Substitutions in an antibody Fv against a bacterial DUF1330 domain-containing protein

The target is a bacterial DUF1330 domain-containing protein, its residues written without a prefix: MKGYWIAQSDVKDEAGHALYVKAAVEYLKRQGAKTLVVYRGRYEVVEGAPRSRQLVQEFPDYETALAAYHSEEYREIRKLRADTADVDLVIVEGVAPLL

The starting Fv, numbered sequentially along its heavy (H:) and light (L:) chains: VH: EVQLVESGGGLIQPGGSLRLSCVVSGFDISKYSISWIRQAPGKGLEWVSVITSQGITQYADSVKGRFTISRDSSQNTLYLQMNSLRAEDTAVYYCARISHSNDAWGQGTLVTVSS VL: DIQMTQSPSPLSASVGDRVTITCQASQDIFNALNWYQQKPGKAPKLLIHDTRILQAGVPSRFSGSGSGTDFTFTISSLQPEDIATYYCQQLEDPPFTFGGGTKVEIK

Computed backbone of the complex, before any changes:
Amino acid sequence: MKGYWIAQSDVKDEAGHALYVKAAVEYLKRQGAKTLVVYRGRYEVVEGAPRSRQLVQEFPDYETALAAYHSEEYREIRKLRADTADVDLVIVEGVAPLL
Amino acid sequence: EVQLVESGGGLIQPGGSLRLSCVVSGFDISKYSISWIRQAPGKGLEWVSVITSQGITQYADSVKGRFTISRDSSQNTLYLQMNSLRAEDTAVYYCARISHSNDAWGQGTLVTVSS
Amino acid sequence: DIQMTQSPSPLSASVGDRVTITCQASQDIFNALNWYQQKPGKAPKLLIHDTRILQAGVPSRFSGSGSGTDFTFTISSLQPEDIATYYCQQLEDPPFTFGGGTKVEIK
Repeated sequence: MKGYWIAQSDVKDEAGHALYVKAAVEYLKRQGAKTLVVYRGRYEVVEGAPRSRQLVQEFPDYETALAAYHSEEYREIRKLRADTADVDLVIVEGVAPLL
Repeated sequence: EVQLVESGGGLIQPGGSLRLSCVVSGFDISKYSISWIRQAPGKGLEWVSVITSQGITQYADSVKGRFTISRDSSQNTLYLQMNSLRAEDTAVYYCARISHSNDAWGQGTLVTVSS
Repeated sequence: DIQMTQSPSPLSASVGDRVTITCQASQDIFNALNWYQQKPGKAPKLLIHDTRILQAGVPSRFSGSGSGTDFTFTISSLQPEDIATYYCQQLEDPPFTFGGGTKVEIK
């Protein structure tokens, strides 16, 4: 079963956050992540008050997704975003494919 | 209400120094990247420098080594120290919070570098 | 740094004309492009963010389109109050650079 990072963010420091995104994209590719949603696409807020940016990353499994977040390398990369945005991030396991 | 107010512009000889200030109200400058952007008379907008919320600084090649961006978070104030001024530095200098949708600009301060 | 090339500059048009300004990025900026209007003696005013999204209060005659490296700003029917200089700015990769500007005049 796949693992997922699902994030919503409101960016305050645009330039500082862009630096984080560059580093994070390179790192997450090396961890086997596949970007399914990045905030550069079209979107519509249909209910509630979500944050303005959505991100979905798919990993080979839940343990890989979890290890990618808790690694020393990501801890250092995360410092680049710490004050740049308000971030909600959840790491979840997907379901088995339905046949 | 968000306000950015620049000051410190004036007439200076080539080779001189000036320090520009940008006093901010309505948001905490330590949480945002803040930029200096200049516009020579009759010319376009030119990005000059930025300081990020993490204190990372960047400079346009035309000002590297001569200009220093800094901030005082306790005074909510951004600075641009301008040294070794040249005639081509003559411009209105804006401080700005650049954002995809929620930008804010000051009114600008004029720096004239002339013999 | 991402270089932004803007054309035409300058531009003369009549009231009621459709005005088109283009902006080209030196590399892919996806949709991260803003359009500003600047009137003499004033700071720039953001009109359109993220290629096509109008700021609140901006008249519907203003529109934006494009993606990747090629972007278009359009005034569908030029009004006298639209006399200004227009700038594009990329927000993909710092430093967030500007196009050279397009001065729009009434002929």

All structures and binding effects here are computer predictions, not measurements.

What does H:S53A + L:N31R + L:R52L do to the starting design? H:Ser53 in CDR-H2 hydrogen-bonds to Asp13, L:Asn31 in CDR-L1 bonds to the backbone of Arg40, and L:Arg52 in CDR-L2 has no lasting contact. The mutant is predicted to be neutral, so the starting design stays. The Fv shifts: H:Ala53 lets go of Asp13, while L:Arg31 reaches the backbones of Tyr39 and Ser52 and lies against Tyr43. The new contacts may offset the lost ones.

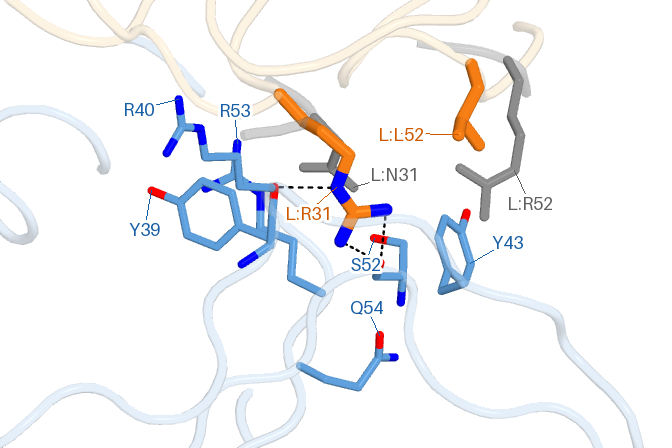
L:N31R and L:R52L near Tyr39, Arg40 and Tyr43, with the old binder laid onto the new pose, old side chains gray, new ones orange and target residues blue. Only one of the repeated predictions is pictured each time, with dashes for its possible hydrogen bonds; the description keeps to bonds found in a majority of the models.

How does H:S33F + L:F96I fare? H:Ser33 in CDR-H1 hydrogen-bonds to Asp13 and the backbone of Ala15, and L:Phe96 in CDR-L3 rests against Glu14 and Ala15 at the start of a helix. The pair is computed to be strongly unfavorable. No reliable complex emerges. A phenyl ring may not fit where serine sat, though either substitution could contribute.

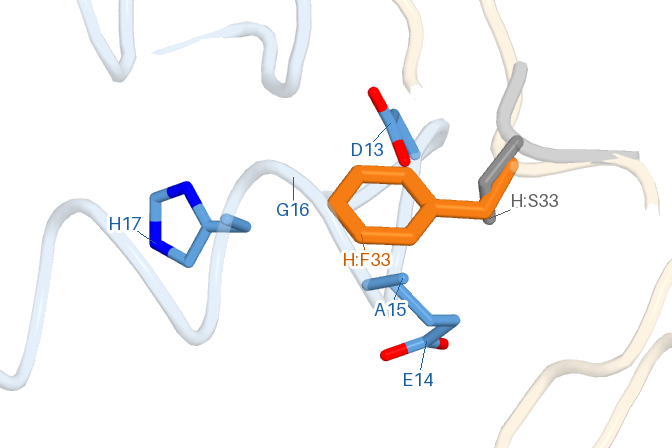
H:S33F laid onto the earlier pose, beside Asp13, Glu14 and Ala15.

What follows from L:P94V alone? This CDR-L3 proline lies against Ala15 and Ala18 on the helix. Predicted affinity is higher, and the mutant becomes the best design so far. L:Val94 keeps Ala15 and trades Ala18 for Leu19, suggesting that a branched hydrocarbon better matches this nonpolar face.

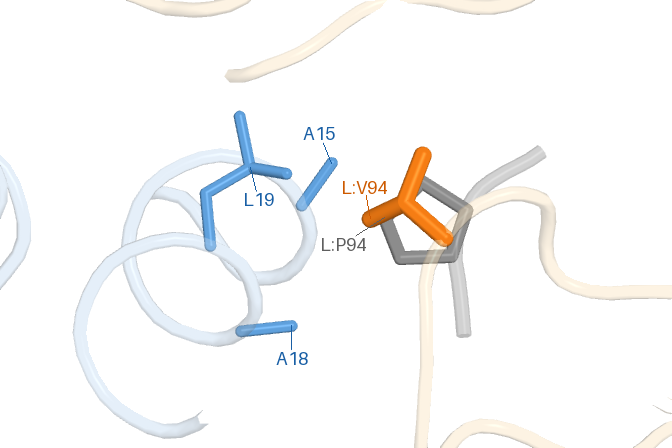
L:P94V with Ala15, Ala18 and Leu19.

With L:Val94 in place, what does L:N31Q + L:D93G + L:F96M bring? L:Asn31 bonds to the Arg40 backbone, L:Asp93 in CDR-L3 forms a salt bridge with Lys22, and L:Phe96 covers Glu14, Ala15 and Ala18. Predicted affinity is much lower. Glutamine touches Arg40 without the hydrogen bond, glycine gives up Lys22, and methionine misses Ala18. Any of these losses could matter.

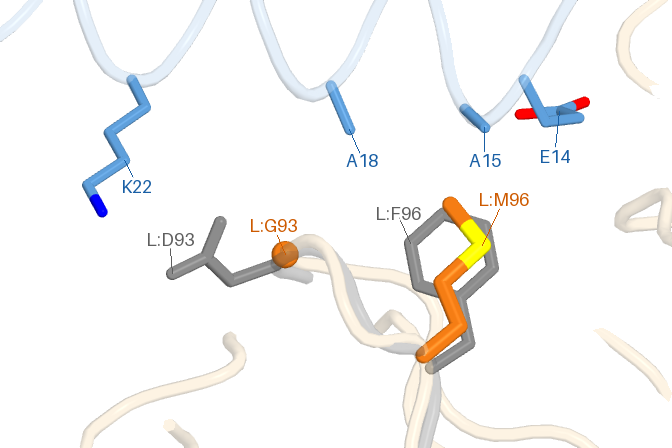
L:F96M and L:D93G with Glu14, Ala15, Ala18 and Lys22.

What is the effect of H:S33V by itself? The serine bonds to Asp13 and to the Ala15 backbone, and sits snugly against that alanine. The substitution is predicted to be severely deleterious, and the Fv can no longer be placed with confidence. Valine removes the hydroxyl and adds a branch near the main chain, probably crowding the start of the helix.

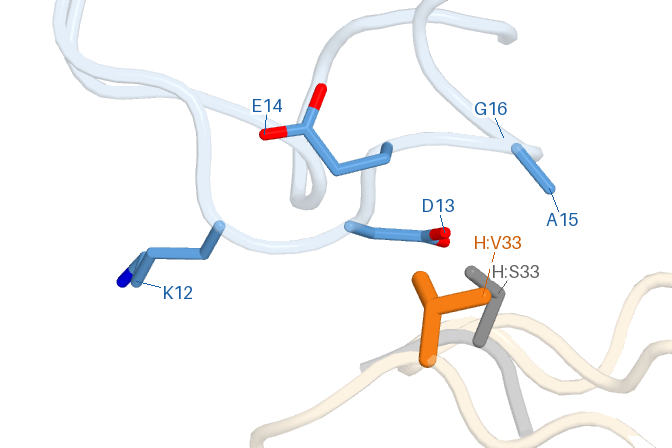
H:S33V superimposed on the earlier pose, near Asp13, Ala15 and Gly16.

How does H:Y32K + H:S33G + L:T51A compare? H:Tyr32 in CDR-H1 leans on Lys12, H:Ser33 holds Asp13 and Ala15, and L:Thr51 in CDR-L2 has no regular partner. Predicted affinity is about the same, and the mutant is set aside. H:Lys32 bonds to the Lys12 backbone, and H:Gly33 keeps the main-chain bond to Asp13. The serine hydroxyl seems dispensable here, which points to bulk as the trouble with valine.

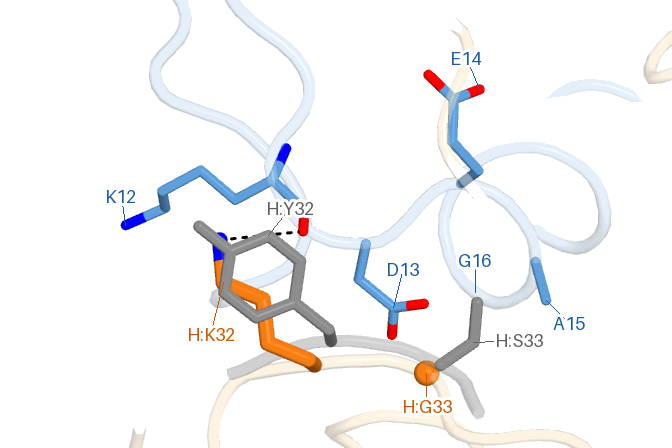
H:S33G and H:Y32K with Lys12, Asp13 and Ala15.

What happens with H:T52S + H:S53R + L:V94N? H:Thr52 in CDR-H2 contacts Ala15 and Gly16, H:Ser53 bonds to Asp13, and L:Val94 meets Ala15 and Leu19. The combination is computed to be very unfavorable and yields no dependable structure. Arginine may be too large beside Asp13, and asparagine too polar for the helix face, but their effects cannot be separated.

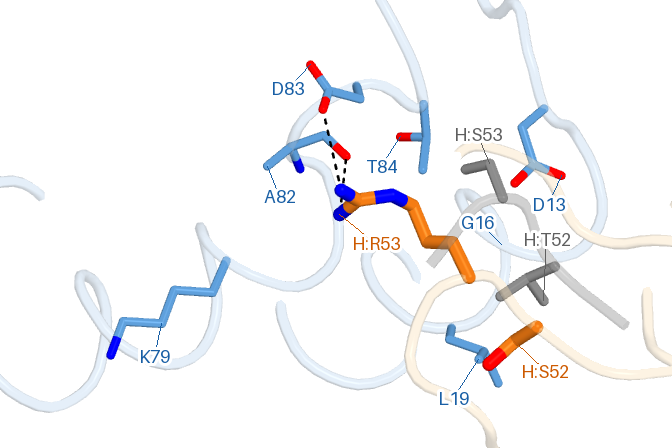
H:S53R and H:T52S near Asp13, Gly16, Leu19 and Asp83.

Where does H:S53G + H:I98T lead? H:Ser53 engages Asp13 through both backbone and side chain, whereas H:Ile98 in CDR-H3 only grazes Glu14. Predicted affinity is far lower, and the binding geometry becomes uncertain. Because the earlier mutant with H:Ala53 was neutral, the missing hydroxyl is an incomplete explanation. Glycine may loosen the loop, or the isoleucine may support CDR-H3.

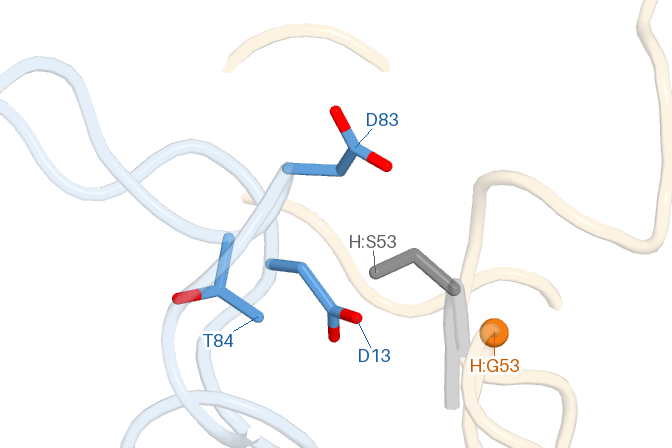
H:S53G with Asp13, Asp83 and Thr84.

What comes of H:Y32G + H:T52S + L:E92Y? H:Tyr32 touches Lys12, H:Thr52 sits over Ala15 and Gly16, and L:Glu92 in CDR-L3 pairs with the charge of Arg40. This mutant is predicted to be deleterious. The Fv moves, and the new residues merely brush Asp13, Leu19 and Ala18, respectively. Fresh CDR-H2 contacts with Lys79 and Leu80 apparently fail to compensate for a looser fit around Asp13 and Ala15.

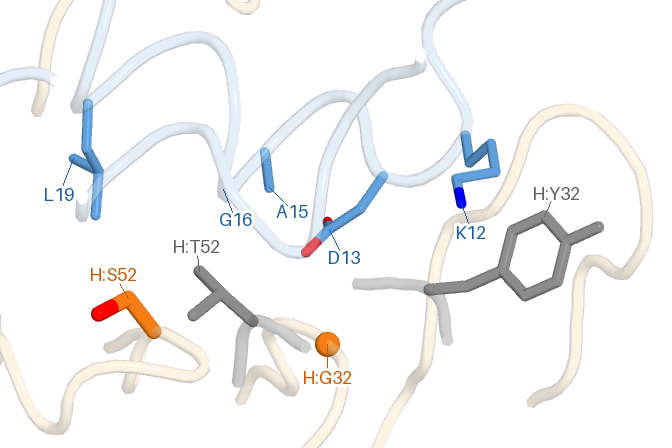
H:T52S and H:Y32G with Lys12, Asp13, Ala15 and Leu19.

How does the design respond to H:S33F + L:F96L? H:Ser33 bonds to Asp13 and Ala15, while L:Phe96 spans Glu14, Ala15 and Ala18. The result is computed to be strongly unfavorable, with no trustworthy placement. Phenylalanine at H:33 fares badly with either leucine or isoleucine at L:96, consistent with crowding, although both mutants also lose the light-chain ring.

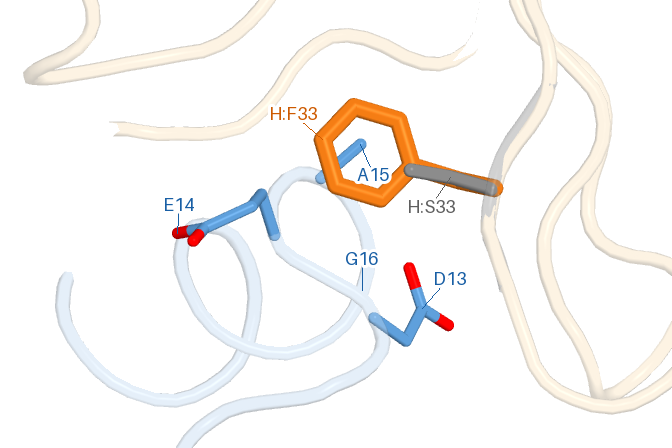
H:S33F overlaid on the earlier pose, next to Asp13, Ala15 and Gly16.

What about the polar pair H:S33N + L:F96H? It replaces the same serine at Asp13 and Ala15 and the same ring on the helix. Predicted affinity is much lower, and no convincing complex forms. Asparagine can hydrogen-bond but may still be too big, and histidine may suit the alanines less well than phenylalanine does.

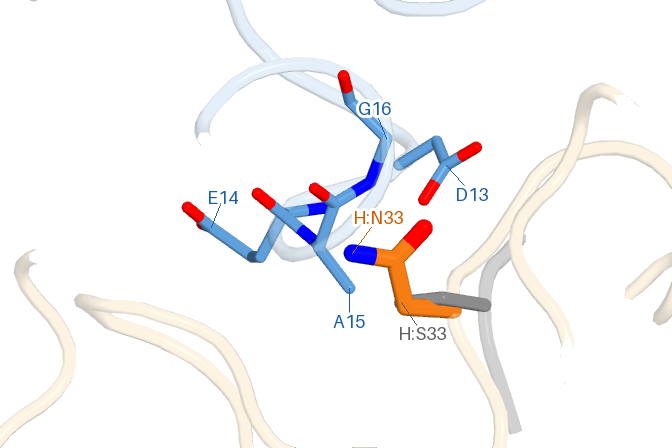
H:S33N laid onto the earlier pose, with Asp13, Glu14 and Ala15.

What does H:T52Y + H:I56Y do in CDR-H2? H:Thr52 rests on Ala15 and Gly16, and H:Ile56 on Leu19. The two tyrosines are predicted to be highly deleterious. The Fv's position is too uncertain to assign contacts, but a loop this close to the helix plausibly lacks room for one or both rings.

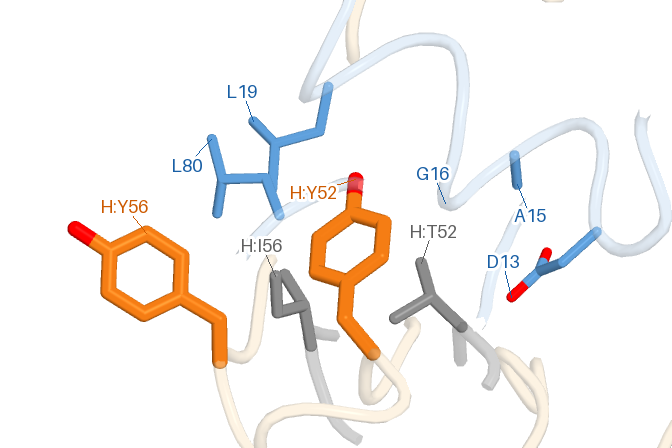
H:T52Y and H:I56Y near Ala15, Gly16, Leu19 and Leu80.

How does H:S33G + H:H100S + L:D93E turn out? H:Ser33 bonds to Asp13 and Ala15, H:His100 in CDR-H3 touches Glu14 and bonds to Arg53 on a strand, and L:Asp93 pairs with Lys22. The mutant is predicted to be beneficial and becomes the best design so far. H:Gly33 retains the backbone bond to Asp13, H:Ser100 keeps Arg53 and bonds to Glu14 through its main chain, and L:Glu93 preserves the salt bridge. H:Val50 now meets Ala15. Smaller heavy-chain residues may allow a closer fit, but no one substitution can take the credit.

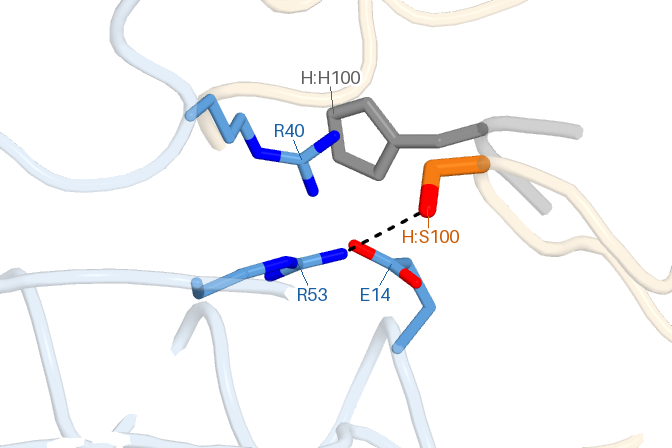
H:H100S with Glu14, Arg40 and Arg53.

On this new background, what does H:G33R do? The glycine contacts Asp13 through a backbone hydrogen bond. Arginine is computed to be very unfavorable, leaving no well-defined complex. Its charge might seem suited to Asp13 and Glu14, but size probably overrides that, since every mutant with something larger than serine here fares badly.

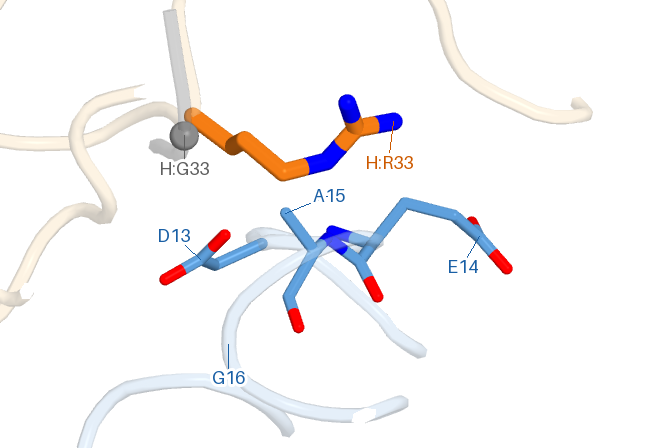
H:G33R superimposed on the earlier pose, beside Asp13, Glu14 and Ala15.

What results from H:Y32K + L:E92K? H:Tyr32 lies against Lys12, and L:Glu92, no longer paired with Arg40 in this design, only skims Ala18. The pair is computed to be favorable and is carried forward. H:Lys32 bonds to the Lys12 backbone, L:Lys92 still just skims Ala18, and L:Asn31 trades packing against Arg40 for a bond between their backbones. The new bonds may help, but H:Y32K also appeared in a neutral mutant, and the contacts of L:Lys92 explain little.

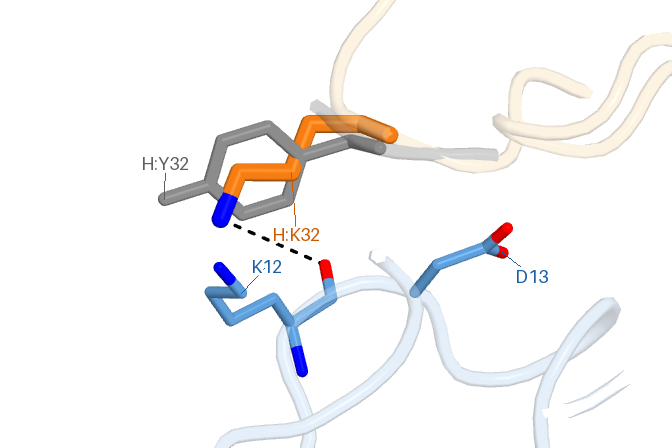
H:Y32K with Lys12 and Asp13.

How does H:T52V + H:T57K + L:F30Y perform? H:Thr52 contacts Ala15 and Gly16, H:Thr57 in CDR-H2 has no persistent partner, and L:Phe30 in CDR-L1 lies on Val38 and Arg40. Predicted affinity is far lower than for the best design so far. H:Val52 adds Leu19, H:Lys57 stays unengaged, and L:Tyr30 loses Arg40. Also gone are the bonds from L:Asn31 to Arg40 and from H:Gln54 to Ala82, and the contact of H:Val50 with Ala15. These scattered losses probably outweigh the added packing.

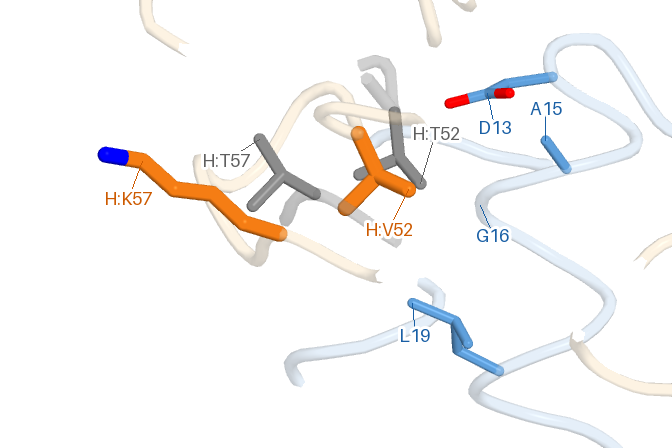
H:T52V and H:T57K near Ala15, Gly16 and Leu19.

The best design overall, with predicted affinity far higher than at the start, carries H:Y32K + H:S33G + H:H100S + L:E92K + L:D93E + L:P94V: VH: EVQLVESGGGLIQPGGSLRLSCVVSGFDISKKGISWIRQAPGKGLEWVSVITSQGITQYADSVKGRFTISRDSSQNTLYLQMNSLRAEDTAVYYCARISSSNDAWGQGTLVTVSS VL: DIQMTQSPSPLSASVGDRVTITCQASQDIFNALNWYQQKPGKAPKLLIHDTRILQAGVPSRFSGSGSGTDFTFTISSLQPEDIATYYCQQLKEVPFTFGGGTKVEIK

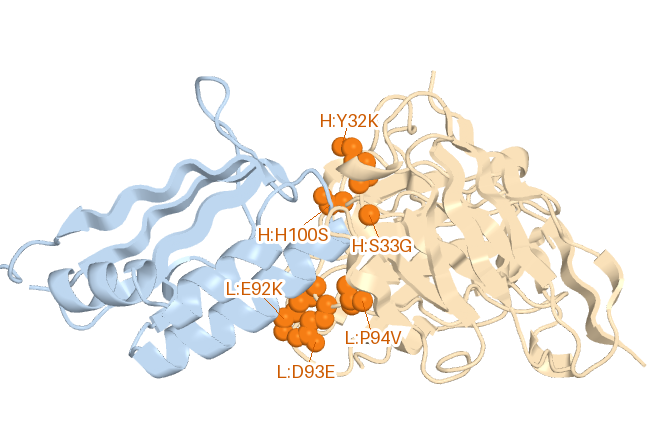
The whole final complex, with the target pale blue, the binder pale orange and side chains that differ from the start as orange spheres.

The predictions favor a binder that fits closely around the Lys12–Asp13 loop and the helix after it. Small residues supply much of the hydrogen bonding: glycine or serine at H:33 and serine at H:53 for Asp13, and serine at H:100 for Glu14 and Arg53. H:Lys32 adds a bond to the Lys12 backbone. The nonpolar helix face of Ala15, Gly16, Ala18 and Leu19 is best served by compact side chains at H:Thr52, H:Ile56 and L:Val94, together with the ring of L:Phe96. Of the retained substitutions, only L:P94V shows its predicted benefit in isolation.

Around this core, the favored design keeps an acidic residue at L:93 for Lys22, reaches Ala82 and Asp83 with H:Gln54, and surrounds Arg40 with packing from L:Phe30, backbone bonds from L:Asn31 and L:Leu91, and a salt bridge from L:Asp50. The predictions argue most clearly against anything larger than serine at H:33. With less certainty, because the substitutions came in groups, they also discourage bulky residues at H:52, H:53 and H:56, replacing L:Phe96, and giving up the contacts with Lys22 or Arg40 without compensation.